# Tuning a nanobody against a DUF4224 protein

The target was a DUF4224 domain-containing protein from Burkholderiales: MKPDPLSTELLQPKELADLTGTANLDQQERILTQDGIPYRRRGNRILVSRYHAREWLSGRVVTPARGVNLGLVT

The starting binder was a 120-residue nanobody (VHH): QLQLVESGGGLVQAGGSLRLSCTASGRANIMGWFRQGPGKEREFVARITWGGSFIYYADSVKGRFTISRDNAKNTLYLQMNSLKSEDTAVYYCAARGFLVPGRAGYYDSWGKGTRVTVSS

Modelled complex:
Amino acid sequence: MKPDPLSTELLQPKELADLTGTANLDQQERILTQDGIPYRRRGNRILVSRYHAREWLSGRVVTPARGVNLGLVT
Amino acid sequence: QLQLVESGGGLVQAGGSLRLSCTASGRANIMGWFRQGPGKEREFVARITWGGSFIYYADSVKGRFTISRDNAKNTLYLQMNSLKSEDTAVYYCAARGFLVPGRAGYYDSWGKGTRVTVSS
């Protein structure tokens, strides 16, 4: 793969803005927290994995932020 | 809440094509298509973000359906090719507004649907 594997695994800033609907970091963090999307804030950047973004948008995420058990089978 | 109006449904032979449209009354962050077949629960078909960075399809339609949007017209499209009898359903447009809090896959606006019937 020609792109840096870490850079392809994490969302680019414009992709995160697209996902959350805002370029404002505080608003992005609130949305990610409320929607239960794993993220990490590092300085002036929020890091979100492409895997979690894709799972969230697929509509197949059955694990809320509060740790509901993965045994749910529907 | 946005008003969403679907169009483009109809009767088509298996193997044929249809293009659905959904016009929204305003801007939406995430838009998507769902469908409900006879005697079935509503199921996800496809979704797309405002900037187009993320496009997802249900496995049953991958390679046959293409979602797109024209943000200048607030219009969402679904190009449906190689249609099968299993694609017969009422197709619903759904949208999530900008900065609307909610869980993944949450949509705060829904259209009334357009019927697609695929005959063999």

The site was mostly helical. The binder's loop from T49 to S53 hydrogen-bonded to target D18, while binder F54 lay on a hydrophobic patch including target L11, L19 and L57. The binder's long CDR3 loop reached target G21, Q34 and D35, the last through a salt bridge from binder R96. Numbering is sequential along each chain and follows no antibody scheme.

Every structure and binding effect here was computed, not measured. Each candidate was made from the best design so far, called the parent.

## Around the two binding loops

The first candidate changed R to E at position 47, where arginine had touched target L57 and hydrogen-bonded to its backbone. Predicted affinity was about unchanged, and the parent stayed. Glutamate still touched L57 but lacked the bond. As the binder shifted, its N29 gained a bond to the backbone of target L19, while its Y56 and L99 lost contacts. The gains and losses may have cancelled.

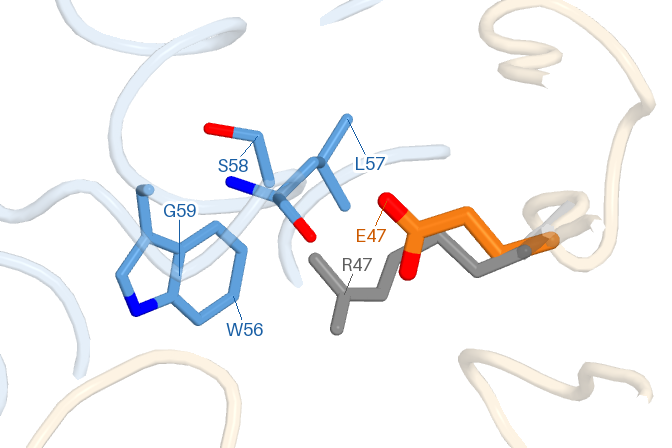
R to E at position 47, with the old side chain gray, the new one orange, and target W56, L57, S58 and G59 blue. Dashes in these pictures mark polar contacts in a single prediction; the text follows the consensus of the predictions, so the two can differ.

Next came Y to T at position 56 with R to H at position 103. The tyrosine had rested on target L57 and S58, and the arginine had grazed target D35 and W56. This candidate ranked about level with the parent and was set aside. In a shifted pose, threonine found no lasting contact and histidine stayed peripheral, suggesting that neither original side chain was essential.

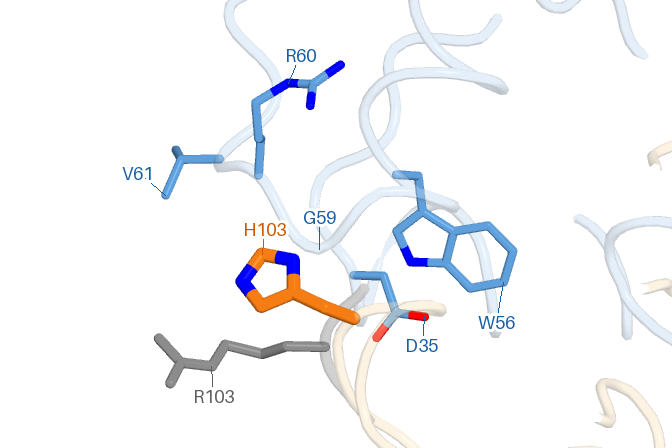
R to H at position 103, near target D35, W56 and R60.

Another pair was S to T at position 53 and L to I at position 99. The serine had touched target E15 and bonded to D18 through both backbone and side chain; the leucine had met target T22 and Q27. The pair underperformed in silico. No reliable pose emerged. Both replacements branch close to the backbone and might have strained their loops, but neither was tested alone.

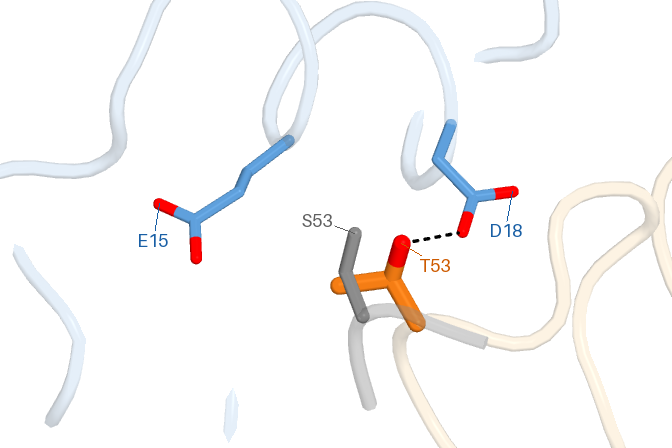
S to T at position 53, beside target E15 and D18.

G to P at position 51 was combined with R to K at position 103. The glycine backbone had bonded to target D18, while the arginine had only brushed the target. Predicted affinity decreased, and the binder could not be placed with confidence. Proline lacks a backbone NH and restricts loop shape, making it a plausible cause, though lysine may have contributed.

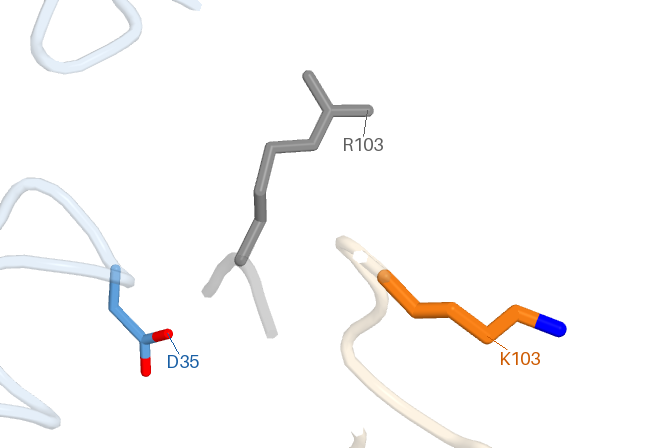
R to K at position 103, overlaid on the parent's pose near target D35.

A single mutation followed, R to N at position 47, again replacing the arginine bonded to the backbone of target L57. It ranked higher and became the parent. Asparagine kept that bond, and binder N29 gained one to the backbone of target L19. Glutamate had traded one bond for the other, so holding both may have been the advantage.

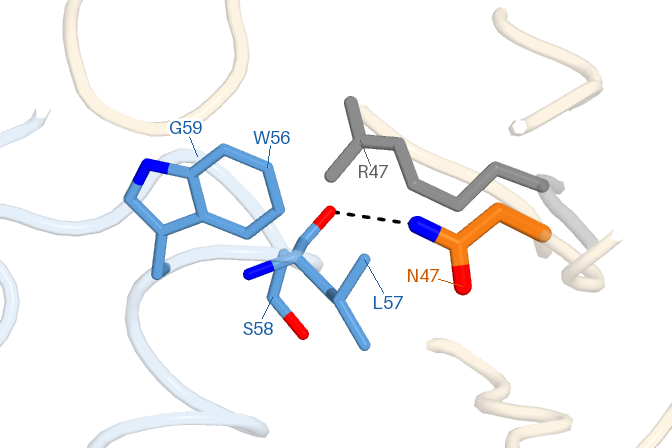
R to N at position 47, with target W56 through G59.

## Beside target Q34 and D18

P to H at position 101 replaced a proline resting against target Q34. The predicted effect was neutral, so proline stayed. Histidine kept the contact and added a hydrogen bond to Q34. Such a bond can be worth little when both partners must give up water to form it.

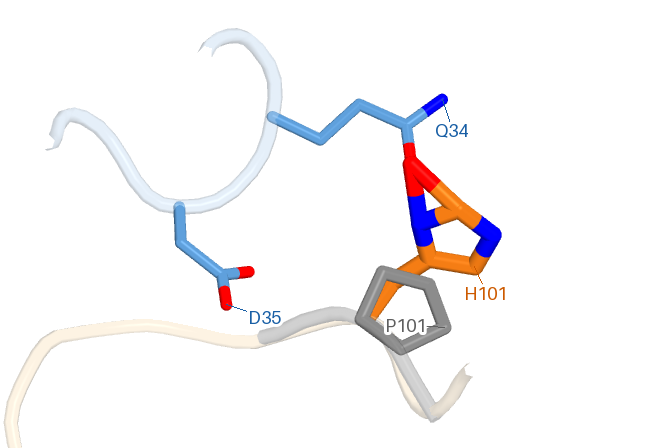
P to H at position 101, near target Q34 and D35.

G to L at position 51 put a side chain where only the backbone had engaged target D18. Predicted affinity increased, and L51 joined N47 in the parent. Leucine preserved the backbone bond and also lay against D18, probably adding contact surface and sheltering the hydrogen bonds from water.

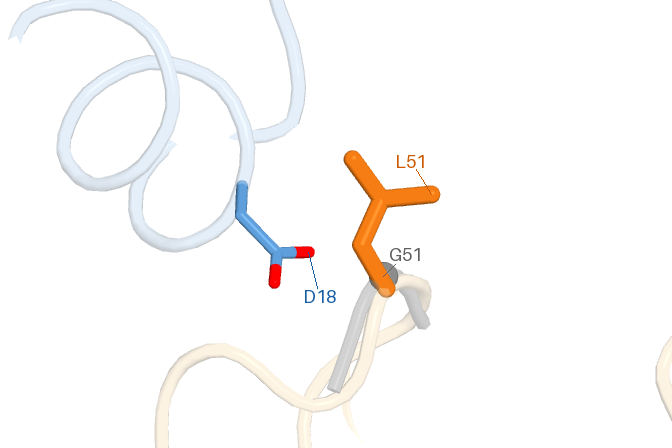
G to L at position 51, beside target D18.

P to H at position 101 was then tried on this parent, whose proline still touched target Q34. The ranking again hardly moved, and the mutation was dropped. Histidine bonded to Q34 and now reached target I31 too, so extra contact here apparently offered little.

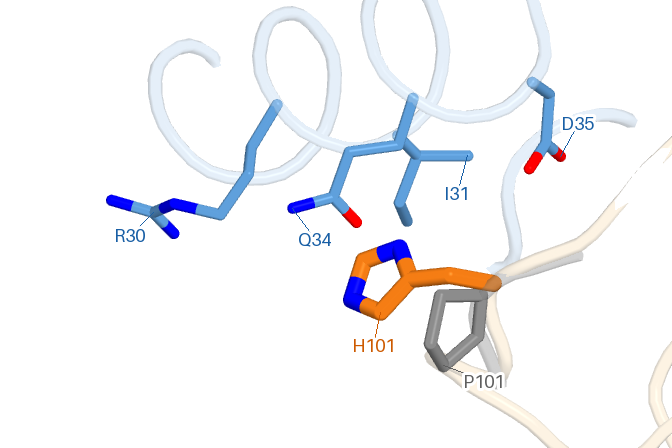
P to H at position 101, with target R30, I31, Q34 and D35.

## The nonpolar contacts and their acidic neighbours

I to T at position 30 altered a residue nestled against target W56 and L57. The mutation was predicted to weaken binding. Threonine only skimmed L57, and was probably too short and polar to cover this greasy surface.

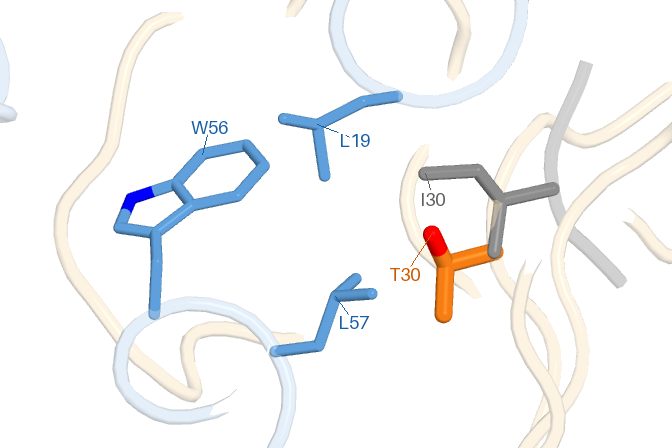
I to T at position 30, near target L19, W56 and L57.

F to H at position 98 exchanged the ring lying on target G21. Predicted affinity decreased sharply. Histidine held no stable contact with the target. Glycine leaves the target's backbone exposed, and a large nonpolar ring may cover that flat spot better than a smaller, polar one.

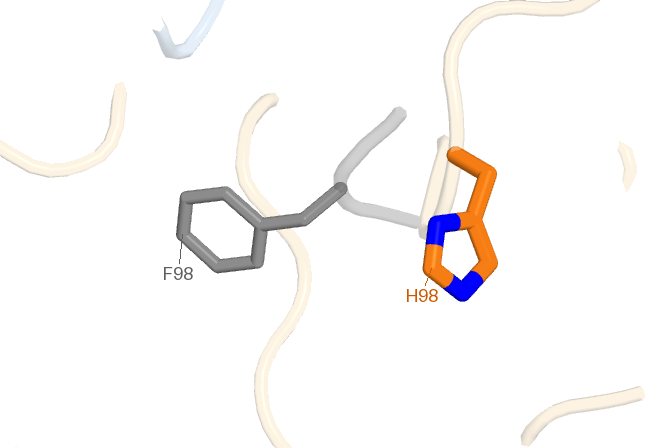
F to H at position 98, with the parent overlaid on the candidate's pose and no target residue near enough to draw.

S to R at position 53 replaced the serine that touched target E15 and bonded to D18. The predicted effect was negative. Arginine kept the backbone bond but lost the side-chain bond, and came close to the positive charge of target K14. Despite new contacts elsewhere, the binder also lost packing on target W56 and L57. Repulsion and the missing hydroxyl probably outweighed any attraction to the nearby acids.

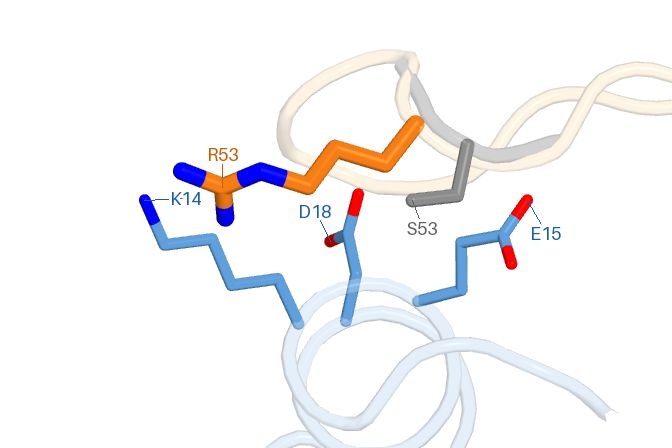
S to R at position 53, with target K14, E15 and D18.

G to Q at position 102 changed a residue whose backbone bonded to target D35. This candidate ranked lower. The bond survived, while binder Y56 moved from target R54 and L57 to S58 and R60. These contacts offered no clear explanation, though the loop may have needed glycine's flexibility.

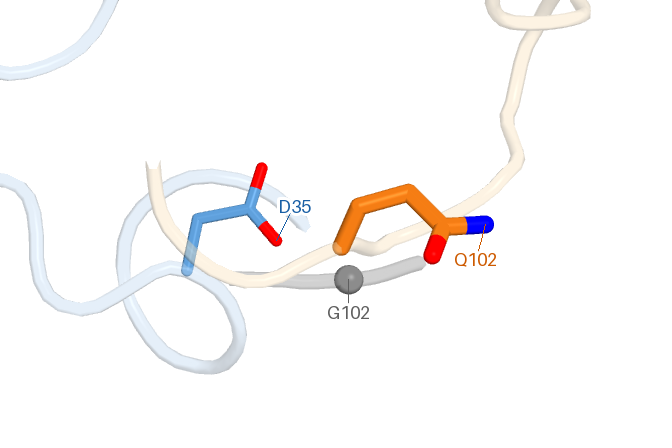
G to Q at position 102, beside target D35.

## The patch around target L19 and L57

F to Y at position 54 added a hydroxyl to the ring touching target L11, E15, L19 and L57. It underperformed in silico by a wide margin. Tyrosine kept those contacts and reached target A53. Binder T49 gained packing, but I30, S53 and Y56 lost some. Burying a polar group among leucines may have been costly.

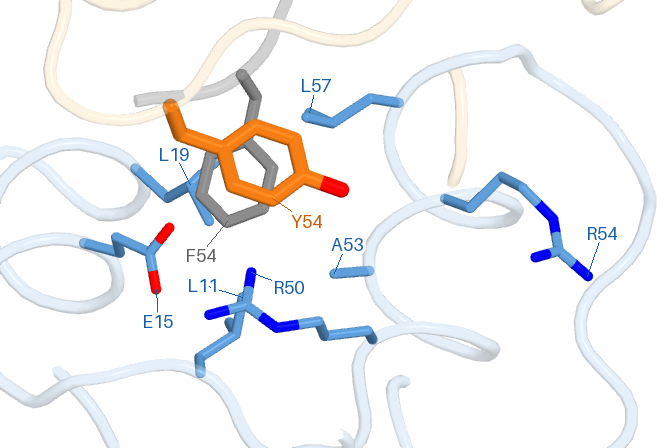
F to Y at position 54, among target L11, E15, L19, A53 and L57.

N to S at position 29 came with N to L at position 47. These asparagines had bonded to the backbones of target L19 and L57, respectively. Together, the mutations were predicted to weaken binding. Serine made only glancing contact, leucine touched L57 without a bond, and binder I30 came away from target W56 and L57. Losing both bonds was a likely cause, though each mutation's share was unknown.

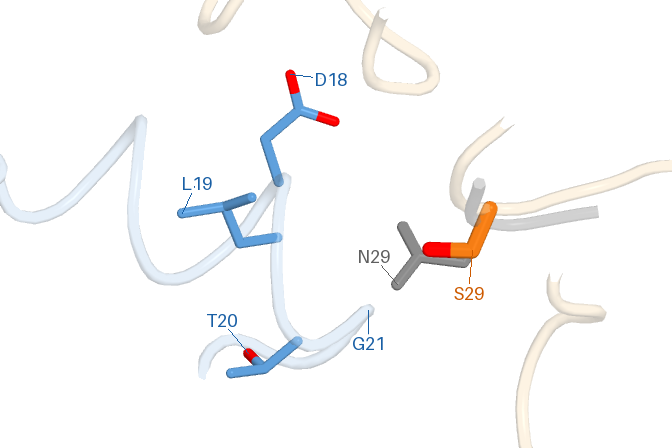
N to S at position 29, near target D18 through G21.

L to N at position 51 was paired with F to K at position 54, replacing the leucine on target D18 and the ring on the hydrophobic patch. The candidate ranked far lower and yielded no trustworthy pose. A charge among the target's leucines would probably be unfavorable, and losing binder L51 may have added to the cost.

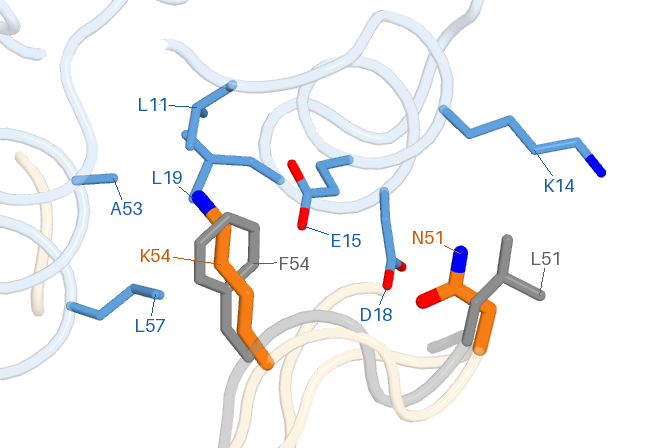
F to K at position 54 and L to N at position 51, overlaid on the parent's pose near target L11, D18, L19 and L57.

F to L at position 54 came with A to D at position 104. The phenylalanine had covered target L11, E15, L19 and L57, and the alanine had touched target W56 and G59. This candidate outperformed the parent in silico and replaced it. Leucine kept the ring's contacts except L57, while aspartate had no consistent partner. The pose shifted, bringing binder Y106 onto target W56 and binder Y107 onto L57, while binder N47 lost its hydrogen bond and binder I30 and R96 left W56. The new tyrosine packing may explain the gain, but neither mutation could be credited alone.

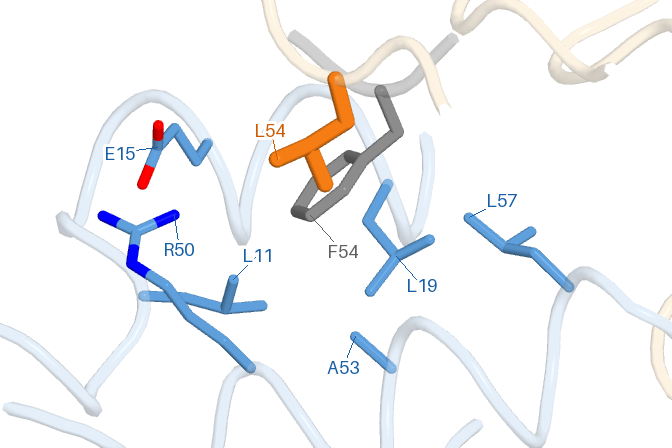
F to L at position 54, among target L11, E15, L19 and L57.

## What this target wants from a binder

The best design carried R to N at position 47, G to L at position 51, F to L at position 54 and A to D at position 104. It ranked far higher than the start, with moderate confidence in its predicted interface.

Its sequence was: QLQLVESGGGLVQAGGSLRLSCTASGRANIMGWFRQGPGKEREFVANITWLGSLIYYADSVKGRFTISRDNAKNTLYLQMNSLKSEDTAVYYCAARGFLVPGRDGYYDSWGKGTRVTVSS

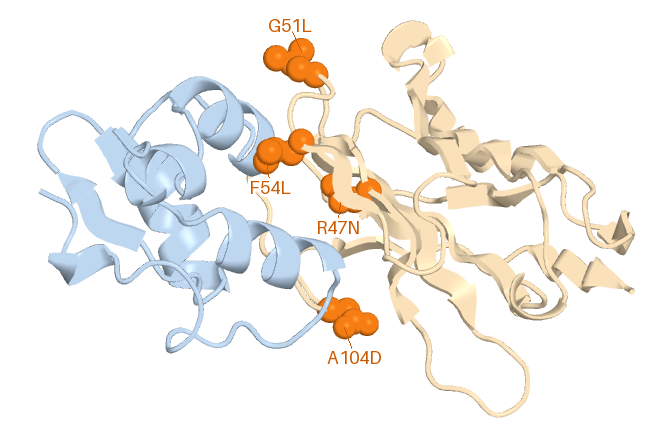
The final complex, with the target pale blue, the binder pale orange, and side chains that differ from the start as orange spheres.

The predictions favor a binder that surrounds target D18 with hydrogen bonds from positions 49 to 53, with leucine at 51 and serine at 53. They also favor nonpolar side chains: isoleucine at 30 and leucine or phenylalanine at 54 against the target's leucines, and phenylalanine at 98 over target G21. Asparagine did best at 47, although its hydrogen bond did not persist. In the final model, binder N29 held the backbone of target L19, binder R96 and G102 held target D35, and binder Y106 and Y107 covered target W56 and L57.

The predictions argue against polar replacements at binder positions 30, 54 and 98, a positive charge near target K14, and glutamine in place of binder G102. Proline at 51 is suspect, though it was only tried in a pair.